The target was lipoate--protein ligase from Ignisphaera, possibly a single domain of the enzyme.

Target sequence: MAIQLERTIRARGGKTVTIYMKISNCRILDIAITGDFFSYPEDAIERLERALALCASIACIELAIDTISRSAHLLGVEWEELKQYLVDMFRLGCQ

Starting binder sequence: NNINEGNYVAFRLRIGGKPYLARIKKSEVIGNEKKLKSRLENLLEVFKEISEEELKEAIKDIIRNASKYFDKKIVVETLKEVLEEVKQ

Here is the predicted structure of the unmutated complex.
């Protein structure tokens, strides 16, 4: 049975980030990351989502963020903020 | 909660030849003009780093893309407010 979580989180500076995460047995099955921020290159968040959809651990999430952030930029949210939001949601869904 | 059924808007902009994207829930876009300014302010750093000609092209692209969801007059006025910050 999969658990579906959705949270709209206020990042520093008052911008919002909405994360949808579908989890089963501590494995991310589906994820969507949206919000009041821009990304460059334009496929950066899609690439991150694909990498996260294979994750079954916090280490996997952190690696995905660290890997994508080396070649991509966010305007309106920090990569470290996004990492923490994802880890927190994963922990919640993995309980 | 089926996110894949078109609940999102892709706000795509080409600025200085670079493709930027914001993916936003439709409920956060339609009728929400006060957030438009905040979203465009995220681009101030980029506006300050590009040429005047690139900025002119970016302005056209922003107006074209944002006018799909907002009244064009509101888009133009909001963009003028944001661009006054670049002059400083």
């Amino acid at each position: 049975m999969a658990i579906q979580l959705e949270r709209t989180i206020r990042a520093r500076g008052g911008k919002t980030v909405t994360i949808y995460m579908k989890i089963s047995n501590c494995r991310i099955l589906d994820i969507a990351i949206t919000g009041d921020f821009f990304s460059y290159p334009e496929d950066a968040i899609e690439r991150l989502e694909r990498a996260l959809a294979l994750c079954a651990s916090i280490a996997c999430i952190e690696l995905a963020i660290d890997t994508i952030s080396r070649s991509a930029h966010l305007l309106g949210v920090e990569w470290e903020e996004l990492k923490q939001y994802l880890v927190d949601m994963f922990r919640l869904g993995c309980q | 909660n089926n996110i894949n059924e078109g609940n999102y808007v892709a706000f795509r902009l080409r600025i200085g030849g670079k493709p930027y994207l914001a993916r936003i829930k439709k409920s956060e876009v339609i009728g929400n003009e006060k957030k438009l300014k905040s979203r465009l302010e995220n681009l101030l750093e980029v506006f300050k780093e590009i040429s005047e000609e690139e900025l002119k092209e970016a302005i056209k692209d922003i107006i074209r893309n944002a006018s799909k969801y907002f009244d064009k007059k509101i888009v133009v006025e909001t963009l003028k407010e944001v661009l006054e910050e670049v002059k400083q």

All structures and binding effects described here were predicted by computation, and none was measured.

Following P19Y+Y20L+S38W, the first candidate was predicted to bind far more weakly than the starting binder, which remained the working design. Binder P19 and Y20, in the second strand, had rested against target Y40, with P19 also pairing its backbone with target E42 and Y20 reaching target L75. Binder S38, in the first helix, had only grazed target K15. The candidate could not be placed reliably on the target, so the responsible mutation was unclear.

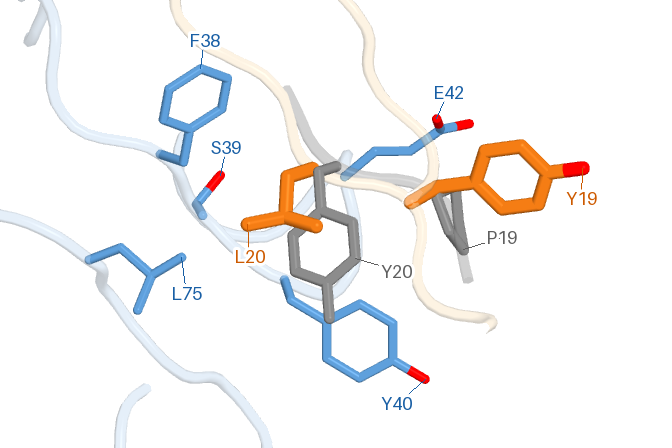
Binder Y20L and P19Y near target F38, Y40, E42 and L75, with old side chains in gray, new ones in orange and target residues in blue. Throughout, dashed lines are the polar contacts of just the one model drawn; the discussion ignores those that don't recur across predictions.

For A22F+S38E, the computed binding call was much weaker than for the working design, and both mutations were dropped. Again, no dependable binding geometry emerged. Binder A22 had lain against target F38, where a phenyl ring may not have fitted, although the new charge at binder position 38 could also have contributed.

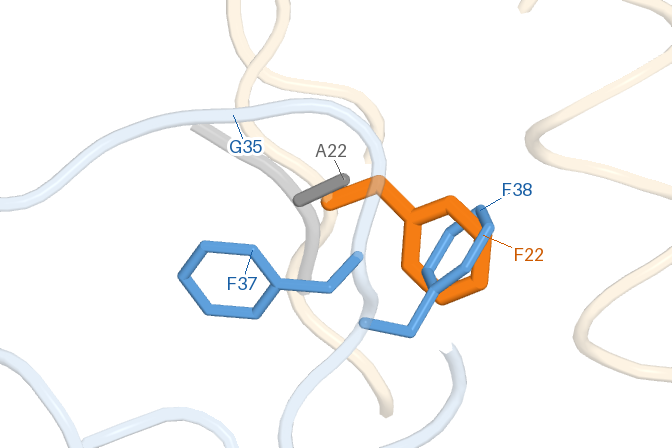
Binder A22F, overlaid on the earlier design's pose, near target G35, F37 and F38.

Due to L21Q, the modelled interaction was reinforced, and this candidate became the working design. Binder L21 had hydrogen-bonded through its backbone to target S39 and packed against target E42. Glutamine preserved these contacts and added hydrogen bonds to target E46 and the backbone of target E42. Its amide probably suited this acidic patch better than leucine, whose side chain cannot form hydrogen bonds.

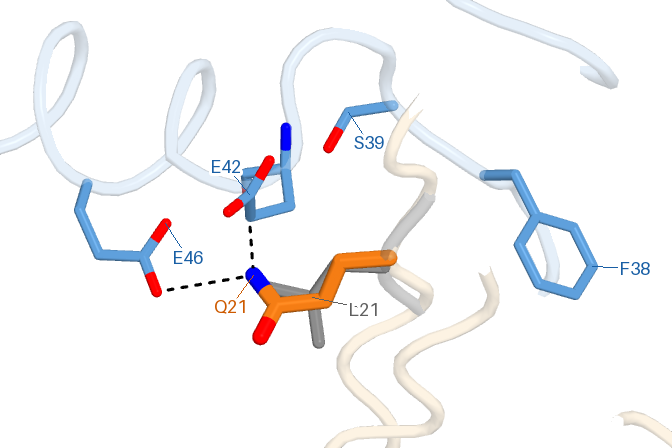
Binder L21Q near target S39, E42 and E46.

According to the model, I3F+N4M+P19V likely enhanced binding, and all three mutations were carried forward. In the binder's N-terminal loop, position 3 shifted from target A32 to target Y20, while M4 covered target A32 and T34, where asparagine had made no lasting contact. Binder V19 kept the backbone bond to target E42 but gave up target Y40, and binder Y20 gained packing against target F38. Broader nonpolar coverage was a plausible explanation, but no single mutation could be credited.

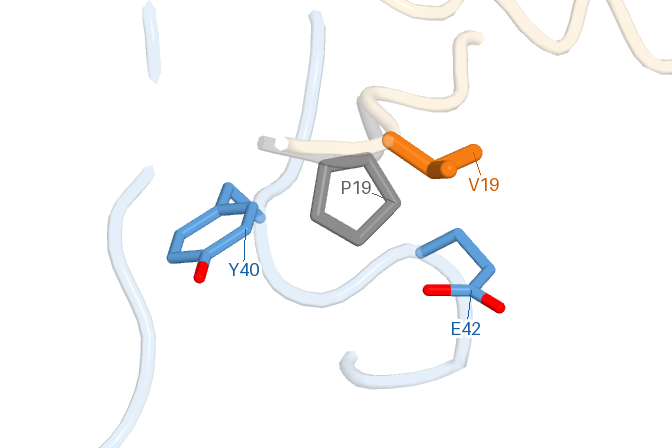
Binder P19V near target Y40 and E42.

The effect of F3Y+R23K+N42Q on predicted binding was a large reduction, and the working design was kept. Binder Y3 added a hydrogen bond to target E6, and binder Q42 made wider contact than asparagine, reaching target K15 and F38. On the second strand, binder K23 formed salt bridges with target E46 and E49 but lacked arginine's packing against target I45 and E46. Binder K35 also lost its hydrogen bond to target T16. The lost contacts may have outweighed the new ones, though they did not clearly explain so large a drop.

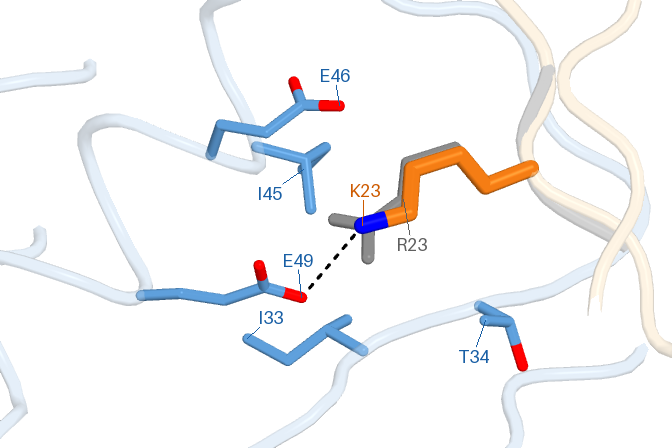
Binder R23K near target T34, I45, E46 and E49.

Following N42S, the binder was expected to bind more weakly, and the candidate was set aside. Binder N42, in the first helix, had hydrogen-bonded to the backbone of target D36 and packed against target L75 and G76. Serine only brushed these residues. With its neighbors unchanged, the shorter side chain apparently could not replace those contacts, even though binder F11 gained packing on target F38.

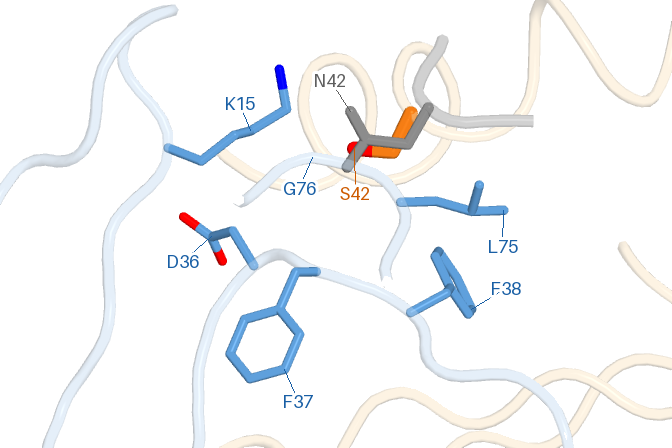
Binder N42S near target K15, D36, L75 and G76.

For M4S+F11R+I24Y, the predicted call was sharply weakened binding, and none of the mutations was retained. Serine removed most of the side chain that had covered target A32 and T34. Binder F11 had lightly touched target F38, as binder I24 had target T34, G35 and D36. Added charge or bulk at those sites may have disturbed the interface or the binder's fold, but the complex was too uncertain to tell.

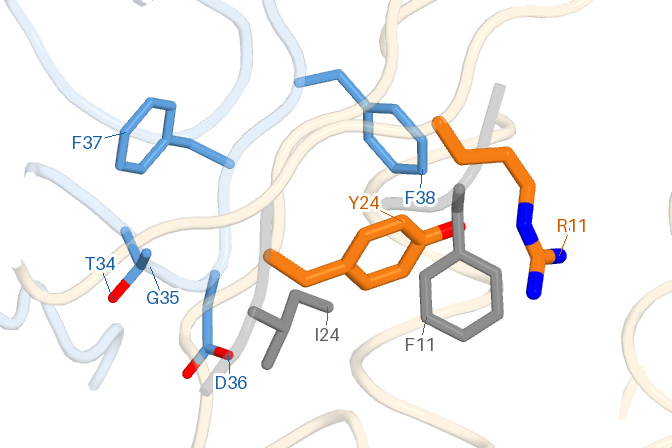
Binder F11R and I24Y, overlaid on the earlier design's pose, near target T34, G35, D36 and F38.

With A10K, the computed interaction was essentially undisturbed, and the working design stayed as it was. Binder A10, in the first strand, had no persistent target contact, whereas lysine formed a salt bridge with target E46. Such a pair may gain little once the cost of displacing water and restraining a flexible side chain is paid.

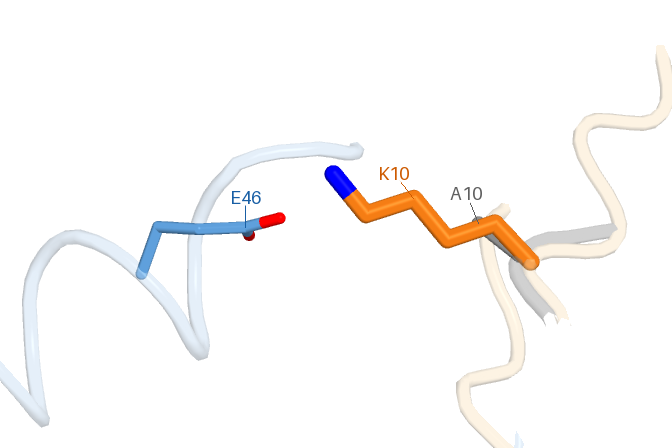
Binder A10K near target E46.

The model indicated that K18E+Q21H+R23K likely diminished binding greatly, so the candidate was discarded. Binder E18 still lay against target Y40, but H21 lacked glutamine's hydrogen bonds to target E46 and the E42 backbone. Binder K23 kept the salt bridge to target E49 while losing the packing on target I45 and E46, and binder V19 lost its backbone bond to target E42. Together, the changes appeared to loosen the second strand's hold on the acidic patch.

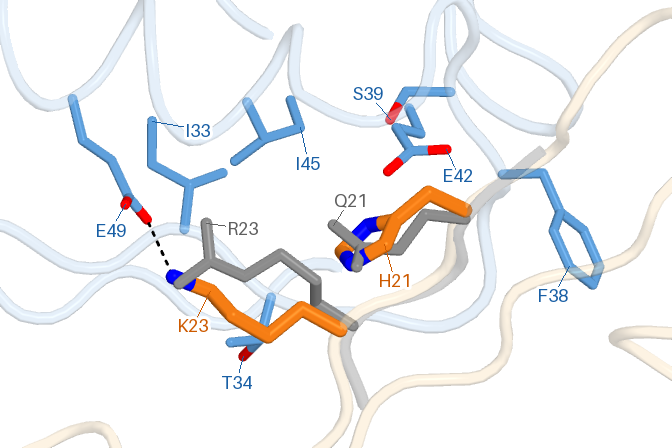
Binder R23K and Q21H near target S39, E42, I45 and E49.

What K25L+E33D did to predicted binding was essentially nothing, and neither mutation was adopted. Binder position 25 exchanged a salt bridge with target E6 for packing against target T18, apparently an even trade. Binder position 33 made no sustained target contact with either acidic residue.

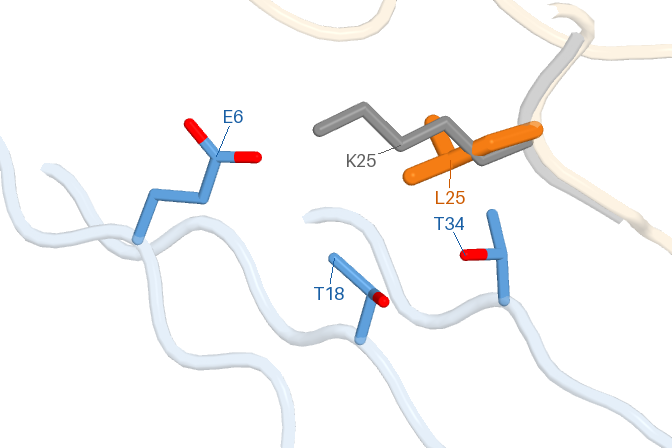
Binder K25L near target E6 and T18.

Following M4E+V19I, the candidate was predicted to bind less strongly and was not taken further. Binder I19 reproduced valine's contacts with target E42, whereas binder E4 no longer engaged target A32 and T34. Position 4 was therefore the likelier cause, since a carboxylate is a poor substitute for methionine on a largely nonpolar surface.

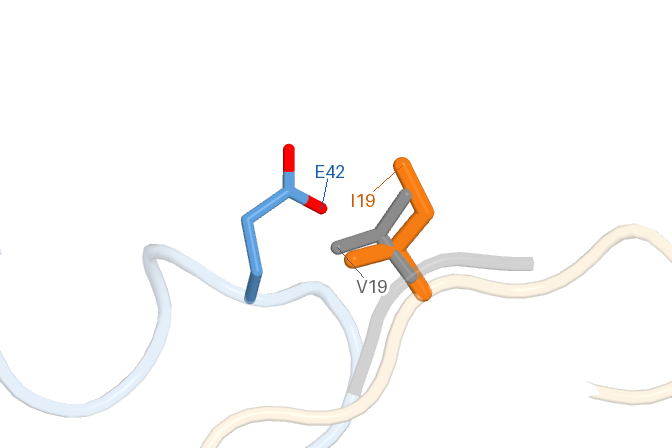
Binder V19I near target E42.

For N42D, the modelled binding call was weaker, leaving the working design unchanged. Aspartate formed a salt bridge with target K15 but lost the hydrogen bond to the target D36 backbone and the packing on target G76. Binder R39 also lost its salt bridge to target D36. Like serine earlier, aspartate failed to hold the D36 backbone, suggesting that this bond mattered more than the new charge pair.

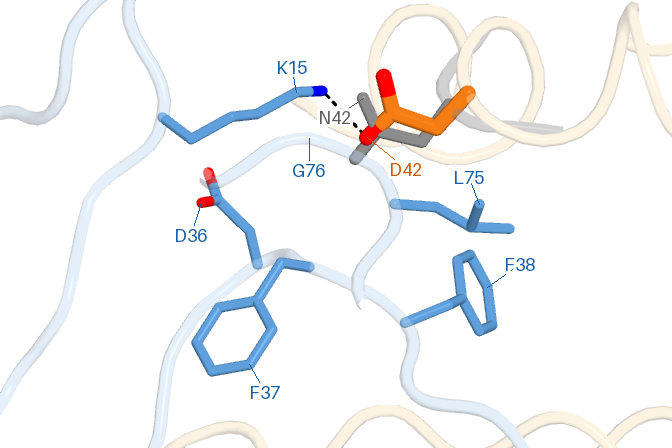
Binder N42D near target K15, D36, L75 and G76.

Due to R23K+L43S, the predicted interaction was severely undermined, and the pair was rejected. No trustworthy pose was obtained. Binder L43 had packed against target F38, a nonpolar contact that serine would be unlikely to maintain. R23K had now appeared in three much weaker candidates, but always with other mutations, so its own cost remained uncertain.

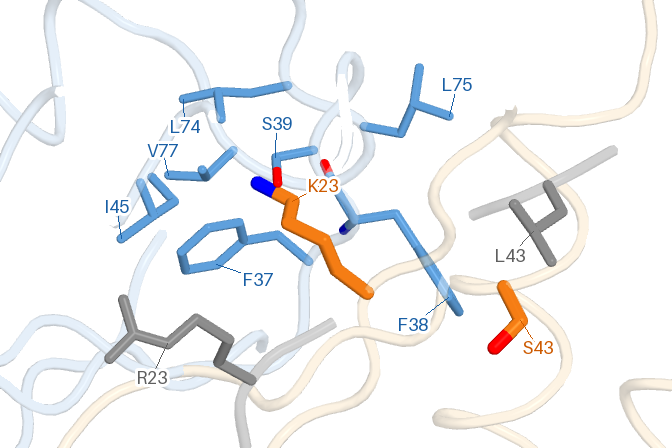
Binder R23K and L43S, overlaid on the earlier design's pose, near target F38, I45 and L75.

By the model's estimate, K18L+Y20L+R39G likely reduced binding by a wide margin, and the working design was retained. Binder L18 still met target Y40, but L20 no longer reached target L75. Binder G39 lost arginine's packing and salt bridge with target D36, and glycine may also have destabilized the helix. Elsewhere, binder Q21 lost a hydrogen bond to target S39, and binder R23 lost its packing on target I45 and E46, suggesting a broadly poorer fit.

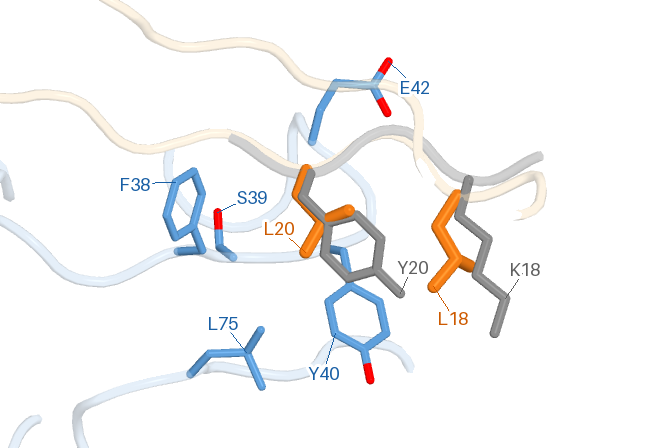
Binder Y20L and K18L near target F38, Y40 and L75.

The effect of R39I+N42S on computed binding was an improvement, and this candidate became the working design. Binder I39 gave up the salt bridge but packed against both target D36 and F38. Binder S42 now hydrogen-bonded to target K15 and the D36 backbone and also contacted target F38. Binder F11 gained packing on target F38, and binder I24 on target G35 and D36. Because N42S alone had been unfavorable, isoleucine may have let the helix settle where serine could reach its partners. R39I was not tested alone.

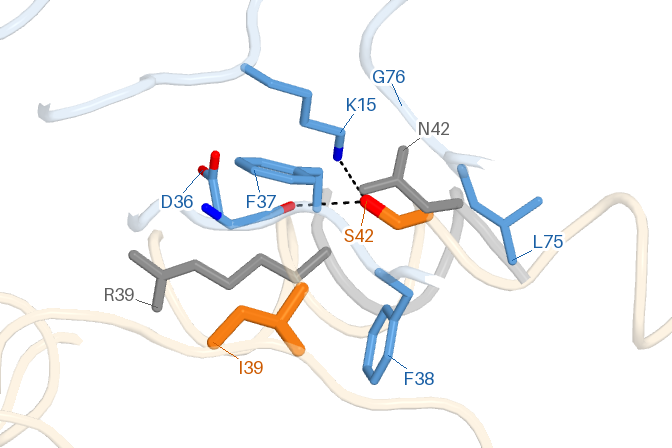
Binder N42S and R39I near target K15, D36 and F38.

Following R14E+K25L, the binder was expected to bind about as strongly as before, and the mutations were not carried forward. Binder position 14 had no stable target contact with either charge. Binder L25 again traded the salt bridge to target E6 for packing on target T18, consistent with a tolerant site.

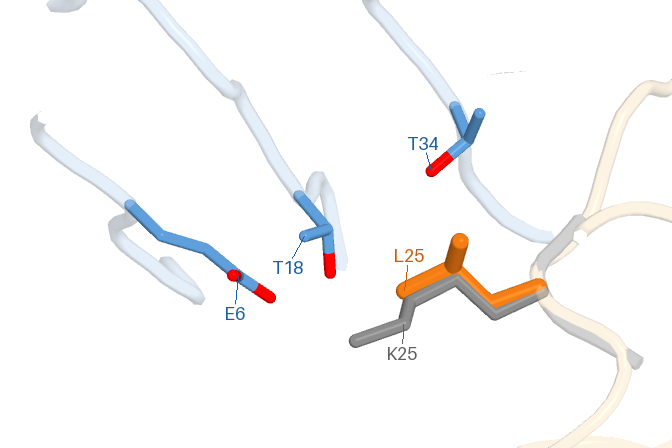
Binder K25L near target E6 and T18.

For Y20T, the predicted call was far weaker binding, and tyrosine was kept. Binder Y20 had spanned target F38, Y40 and L75. Threonine retained only F38 among these and, although it hydrogen-bonded to the target S39 backbone, binder Q21 lost a hydrogen bond to that residue. This single mutation suggested that the site needed a large ring, in keeping with the poor predictions for both candidates containing Y20L.

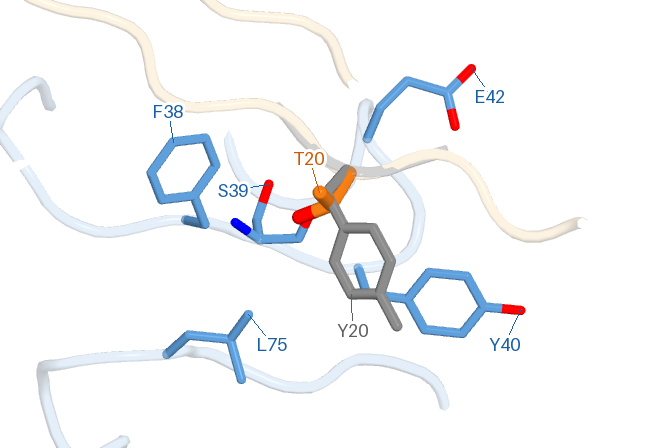
Binder Y20T near target F38, S39, Y40 and L75.

The best design overall carried I3F+N4M+P19V+L21Q+R39I+N42S. It had a confidently modelled interface and was predicted to bind far better than the starting binder.

Final binder sequence: NNFMEGNYVAFRLRIGGKVYQARIKKSEVIGNEKKLKSILESLLEVFKEISEEELKEAIKDIIRNASKYFDKKIVVETLKEVLEEVKQ

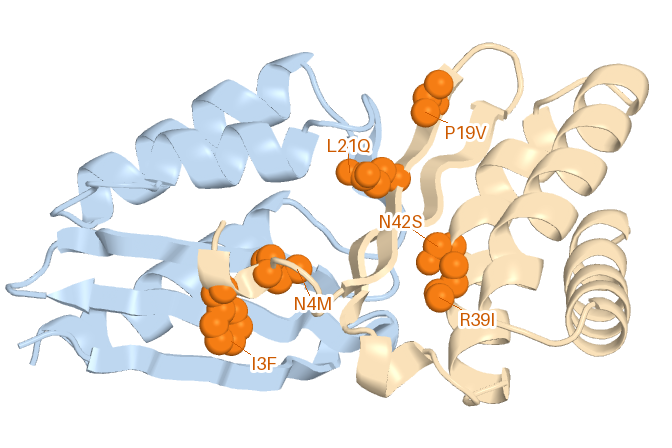
The whole final complex, with the target in pale blue, the binder in pale orange and side chains that differ from the start as orange spheres.

For this target, the predictions favored a binder strand that formed backbone hydrogen bonds with target G35, S39 and E42. Along that strand, they favored tyrosine at position 20 across target F38, Y40 and L75, and glutamine at 21 toward target E42 and E46. Alanine at 22 and arginine at 23 were the safer choices, though neither was varied alone. Target F38 was surrounded by nonpolar binder side chains, including F11, L13, I39 and L43, while binder F3 and M4 covered target Y20, A32 and T34. At binder position 42, the preferred residue was neutral and able to hydrogen-bond to the target D36 backbone: asparagine beside R39, or serine beside I39.

The predictions argued against shrinking binder Y20, placing aspartate at 42 and, less directly, replacing M4 or L43 with polar residues or adding bulk at 22. Salt bridges from binder positions 10 and 25 offered no clear predicted advantage.